# A nanobody against a sortase from Amedibacillus dolichus

The starting design was a nanobody that laid its CDR3 loop along a strand of the Amedibacillus dolichus sortase, pairing backbone with backbone.

Target sequence: MNVILHWKKGDLFYIHVLDEIYAYKVDQIDIILPDEISLYLQTEADKDWITLMTCMPYGVNTHRLLVRGERTL

Starting nanobody: QWQLVESGGGLVQAGGSLRLSCTASGMISSIIGAGWYRQTAGNEREWVASINSRGRTKYADSVKGRFTISRDNAKNTVYLQMNSLKPEDTAVYYCAAYLLLGYQSIFYFLRFSWGQGTPVTVSS

Co-folded model of the target and the binder:
């Protein structure tokens, strides 16, 4: 399976929590090493962000893709 | 709904010790990565220590050898053991973490969160 990451700023994703649906707009995309995740701690305390994380490249899994979205709805 | 709560701060004499706790509450599976920061009035938050999901730690030079970050995954809690405290360590201490909310398909869903802070005062 050829997995090409297609995320870009402005994309939307949706999170279902219990009976609620939350929309998030992508504002940051990063590729990091696994031990760097603590270094990507956010300094802005008041934002409602959700980050999607997955391994990359496919099959090799040496890195992490982080797709951060800020809540829009 | 997802919160980090710090505790364990207080007043201590120079040379003393304190242990801070940071507990994640709400509907979370685990803490993926966490750190401690500190802030004095009029300044930006300063990074102090970090711990990743595998337990690897990193420290700011100003605290190496005196502070230890650790975690108890069963309690969703991160600790900062502060030994040999100096007046310069006086600050409000904040924890921050990526909290694992869930896993679907190939994606982990993370929330970054700050705690509310716990004040530490080290007197001479």
């Amino acid at each position: 399976m050829n997995v090409i990451l297609h995320w870009k700023k402005g994309d939307l994703f949706y999170i279902h929590v219990l009976d609620e649906i939350y929309a998030y707009k992508v504002d940051q995309i990063d590729i990091i090493l696994p031990d760097e995740i603590s270094l990507y701690l956010q300094t802005e305390a008041d934002k409602d962000w959700i980050t999607l994380m997955t391994c990359m490249p496919y099959g090799v899994n040496t890195h992490r893709l982080l797709v951060r979205g800020e809540r829009t709805l | 709904q997802w919160q980090l709560v710090e505790s364990g701060g207080g007043l201590v004499q120079a040379g003393g010790s304190l242990r801070l706790s940071c507990t994640a509450s709400g509907m979370i599976s685990s803490i993926i990565g966490a750190g401690w920061y500190r802030q004095t009035a009029g300044n930006e938050r300063e990074w102090v220590a970090s711990i990743n999901s595998r337990g690897r730690t990193k420290y700011a030079d100003s605290v190496k050898g005196r502070f230890t970050i650790s975690r108890d995954n069963a309690k969703n809690t991160v600790y900062l053991q502060m030994n040999s405290l100096k007046p310069e360590d006086t600050a409000v201490y904040y924890c921050a973490a990526y909290l694992l909310l869930g896993y679907q398909s190939i994606f982990y869903f993370l929330r970054f969160s700050w705690g509310q802070g716990t004040p530490v005062t080290v007197s001479s």

Numbering runs sequentially along each chain and follows no antibody scheme. Binder residues 106 to 111 lay beside target Ile50 to Thr54, while binder Ile32, Tyr37 and Tyr98 met the target helix carrying Ile37 and Leu41. All structures and binding changes here were computed, not measured. Each variant was compared with the baseline, the best design up to that point.

## CDR3 along the target strand

Arg111Ser was predicted to impair binding severely. The arginine had formed a salt bridge with target Asp48 and rested against Ile50. Serine offers neither that charge nor that reach, and the variant could not be placed reliably on the target.

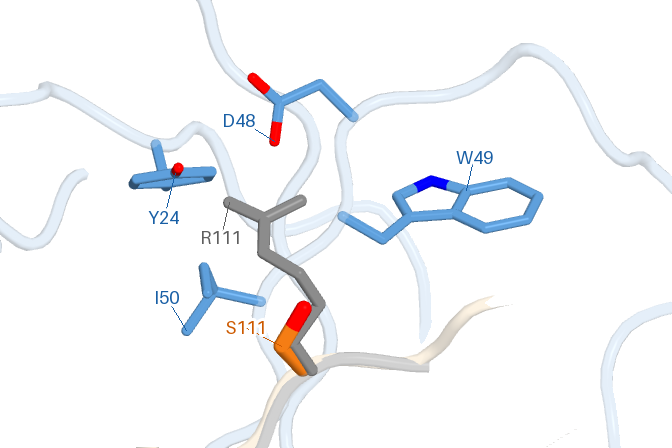
Arg111Ser on the baseline pose, with the old side chain gray, the new one orange, and target Asp48, Trp49 and Ile50 blue. The close-ups each come from a single predicted structure, whose polar contacts are dashed; some don't hold up in repeat predictions, and the text doesn't count them.

Phe112Ala was predicted to be neutral and was not kept. The ring had covered target Leu41 and Gln42, whereas alanine only grazed Leu41. Binder Tyr98 and Trp114 lost hydrogen bonds to Gln42, but CDR2 gained others to target Asp35 and Ser38, perhaps compensating.

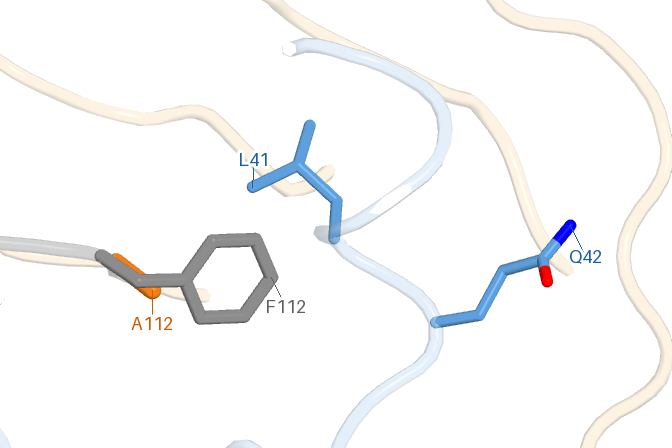
Phe112Ala beside target Leu41 and Gln42.

With Phe109Arg, predicted affinity decreased sharply. Phenylalanine had nestled against Ile15 and Leu52 on the target's strands, a nonpolar patch probably ill suited to a charge. No dependable binding geometry emerged.

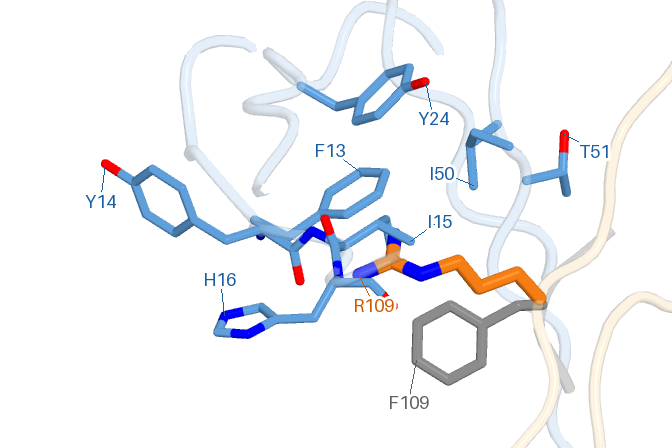
Phe109Arg on the baseline pose, near target Phe13, Ile15 and Ile50.

Arg111Phe was predicted to be strongly deleterious, and its placement was uncertain. A ring could in principle cover target Ile50, but it cannot replace the salt bridge to Asp48.

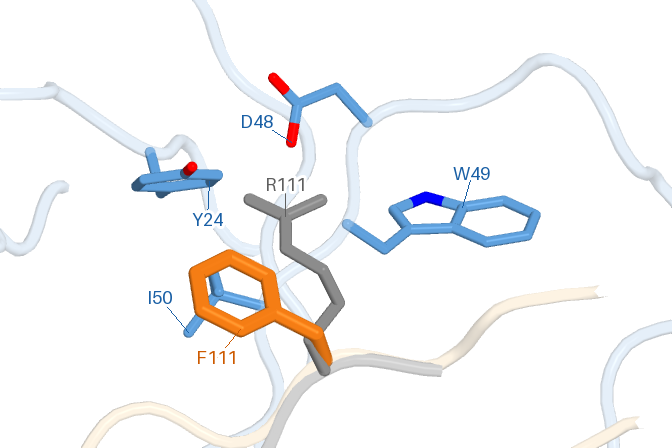
Arg111Phe on the baseline pose, near target Asp48 and Ile50.

Phe109Asp was predicted to be very harmful and gave no trustworthy complex. Both charges had now fared badly here, suggesting that target Ile15 and Leu52 need a hydrophobic partner.

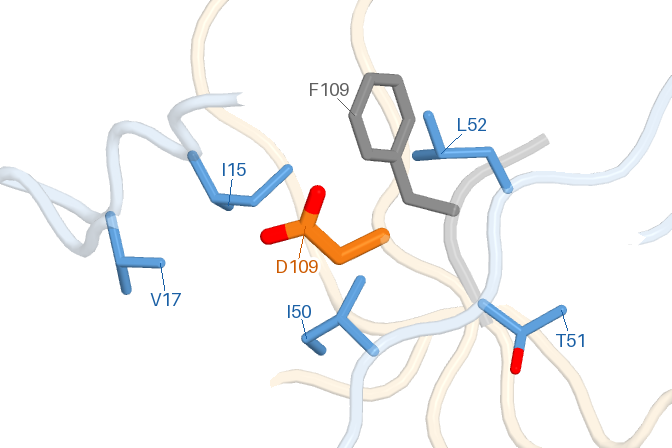
Phe109Asp on the baseline pose, near target Ile15 and Leu52.

Leu110Trp was predicted to impair binding. Leucine had made a backbone hydrogen bond with target Thr51 while lying against Thr51 and Met53. The variant's pose was unresolved, but tryptophan may be too bulky to let the strands pair.

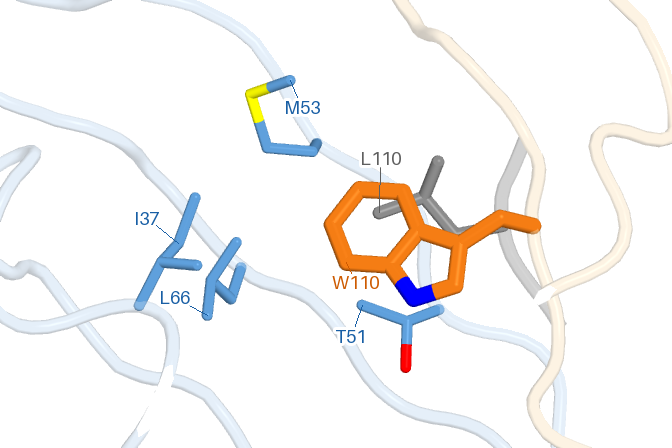
Leu110Trp among target Ile37, Thr51 and Met53.

Leu110Asp brought a large decrease in predicted affinity, again without a reliable pose. Aspartate would put a charge where leucine had met target Met53. Together, the substitutions suggested a preference for a medium-sized nonpolar side chain.

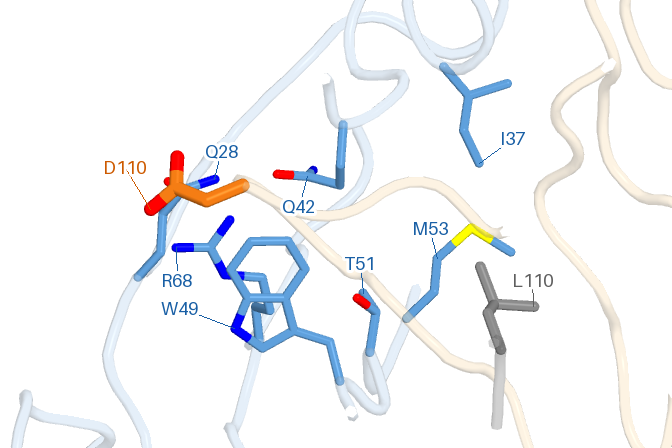
Leu110Asp on the baseline pose, near target Thr51 and Met53.

Phe107Tyr was predicted to improve binding and entered the baseline. The ring kept its contacts with target Trp7, Leu52 and Thr54, and a hydrogen bond to Trp7 appeared. The added hydroxyl probably helped by supplying a polar contact without sacrificing packing.

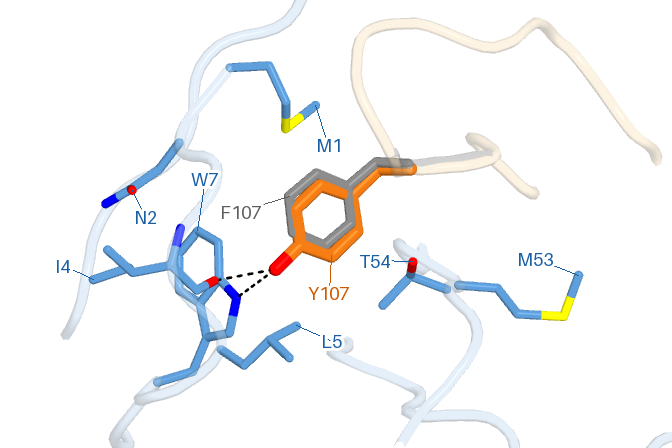
Phe107Tyr beside target Ile4, Trp7 and Thr54.

Arg111Tyr was predicted to be highly deleterious. In this baseline, arginine also hydrogen-bonded to the backbone of target Trp49, besides engaging Asp48 and Ile50. Tyrosine can donate a hydrogen bond but has no positive charge, and the variant found no convincing fit.

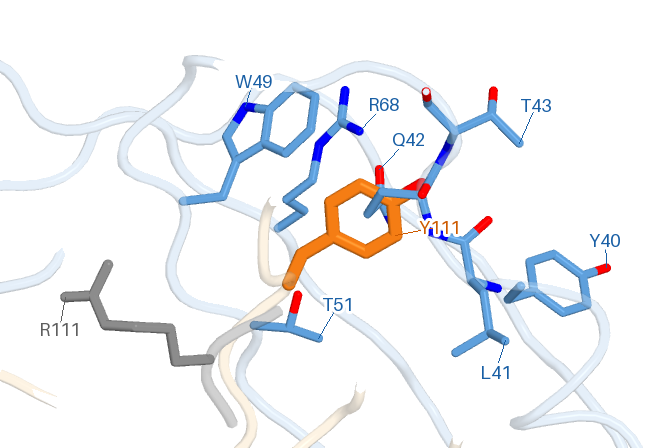
Arg111Tyr on the baseline pose, near target Gln42, Trp49 and Thr51.

## Around the target helix and the following loop

Tyr98Ile, early in CDR3, was predicted to be beneficial and was carried forward. Tyrosine had touched target Ile37, Tyr40 and Leu41 and hydrogen-bonded to the Tyr40 backbone. Isoleucine retained only Ile37, while binder Trp2 newly reached target Ile50. The smaller residue may have let the nanobody settle differently, though the contacts alone did not explain the gain.

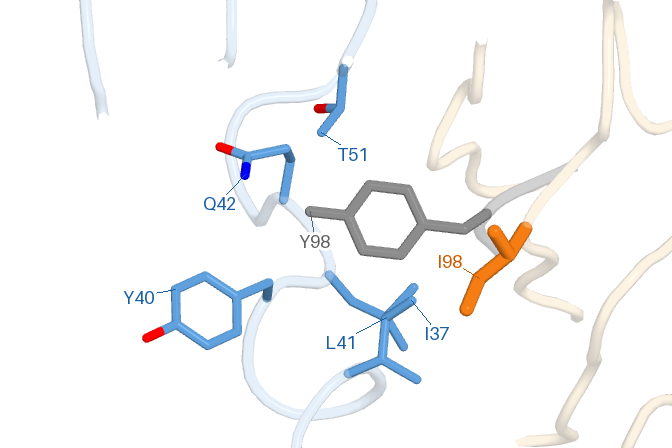
Tyr98Ile beside target Ile37, Tyr40 and Leu41.

When Arg111Tyr was tried on this new baseline, predicted affinity again decreased steeply. The arginine had still been holding target Asp48, Trp49 and Ile50, and without it the complex could not be modelled with confidence.

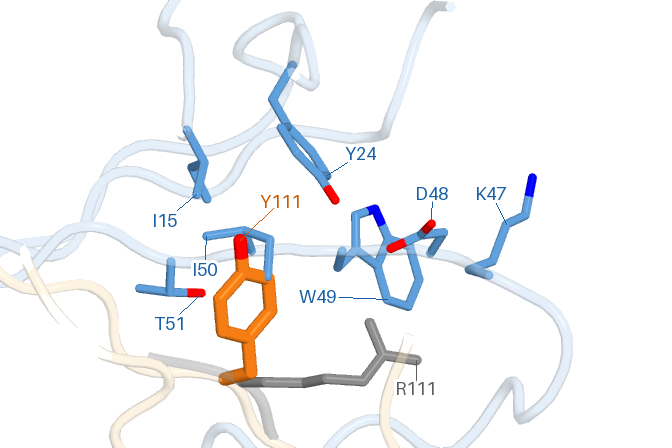
Arg111Tyr on the baseline pose, near target Asp48, Trp49 and Ile50.

Ala97Leu, at the base of CDR3, was predicted to be very harmful. Alanine had just brushed target Leu41. Leucine made no lasting target contact, and binder Trp2 lost its hold on target Val17 and Ile50. The extra bulk may have disturbed the nanobody's own packing.

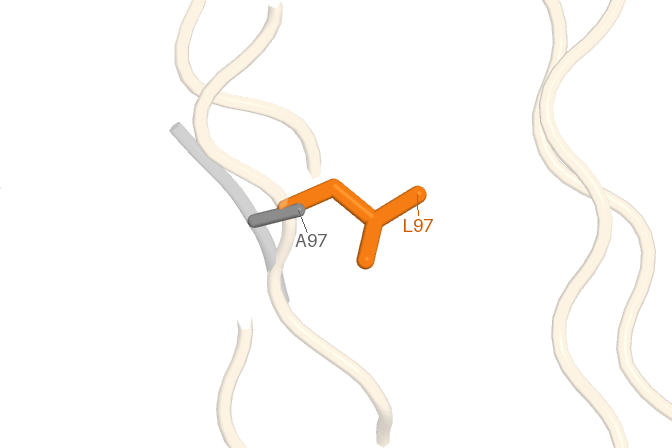
Ala97Leu, with no target residue close enough to be drawn.

Gly33Ser, in CDR1, increased predicted affinity and joined the baseline. Glycine had no persistent contact, and serine only skimmed Ser38 on the target helix. So light a touch hardly explains the result, although replacing a flexible glycine might have steadied the loop.

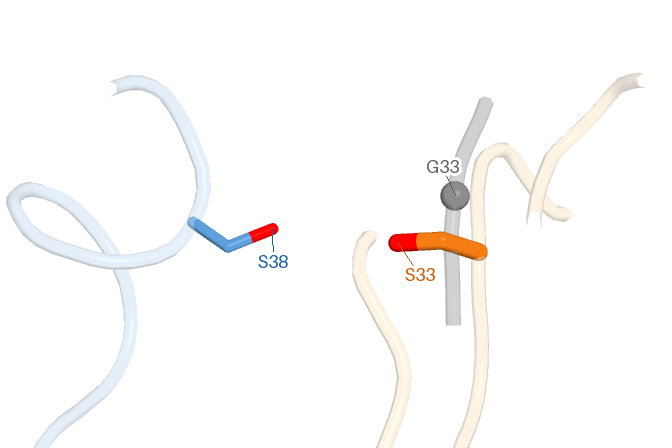
Gly33Ser beside target Ser38.

## The edge and face of the target sheet

Tyr108Arg, in CDR3, was predicted to impair binding greatly. The backbone hydrogen bond with target Met53 survived, but the packing against that methionine disappeared, as did the contact between binder Leu101 and target Ile15. Strand pairing apparently was not enough without the ring, a good partner for methionine.

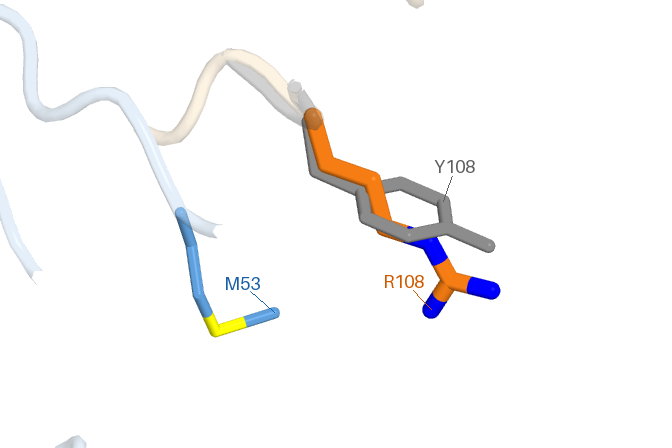
Tyr108Arg beside target Met53.

Met27Tyr, in CDR1, was predicted to be harmless but no better, so methionine stayed. Both side chains lay against target Val17 and Leu18, suggesting that either supplied enough nonpolar surface.

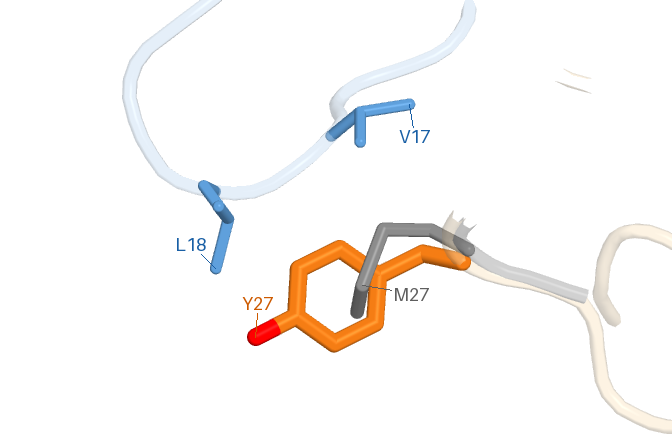
Met27Tyr beside target Val17 and Leu18.

For Leu101Tyr, in CDR3, the predicted effect was strongly deleterious. Tyrosine kept leucine's contacts with target Ile15 and Ile50 and added Val17, while binder Trp114 gained target Thr43. However, binder Trp2 parted from target Ile15, binder Phe109 left target Ile50, and binder Tyr37 lost a hydrogen bond to target Gln42. The larger ring probably crowded its neighbours off a shared surface.

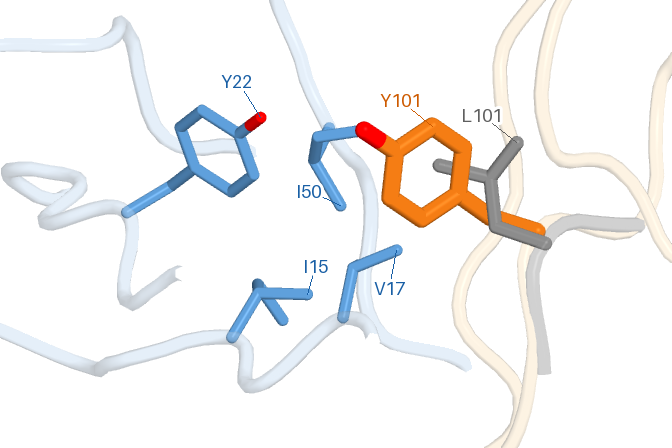
Leu101Tyr among target Ile15, Val17, Tyr22 and Ile50.

## The whole interface

The best design carried Gly33Ser + Tyr98Ile + Phe107Tyr, and its predicted affinity was far higher than that of the start.

Final nanobody: QWQLVESGGGLVQAGGSLRLSCTASGMISSIISAGWYRQTAGNEREWVASINSRGRTKYADSVKGRFTISRDNAKNTVYLQMNSLKPEDTAVYYCAAILLLGYQSIYYFLRFSWGQGTPVTVSS

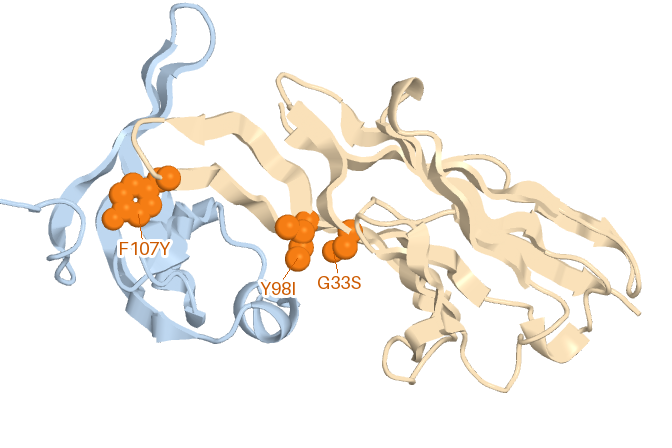
The final complex, with the target pale blue, the binder pale orange and the substituted side chains as orange spheres.

In this confidently modelled complex, binder residues 106 to 111 carried the core of the interface, with backbone hydrogen bonds to target Thr51, Met53 and Thr54. Along that stretch, the predictions favored tyrosine at 107 to hydrogen-bond with target Trp7, an aromatic ring at 108 against Met53, and phenylalanine at 109 on the patch around Ile15 and Leu52. They also favored leucine at 110 and arginine at 111, the latter opposite target Asp48.

Elsewhere on the binder, they preferred serine at 33, a small residue at 97, isoleucine at 98 and leucine at 101. Position 27 accepted tyrosine and position 112 accepted alanine, neither with a gain. The predictions argued against charges at 108 to 110, extra bulk at 97, 101 or 110, and losing the positive charge at 111.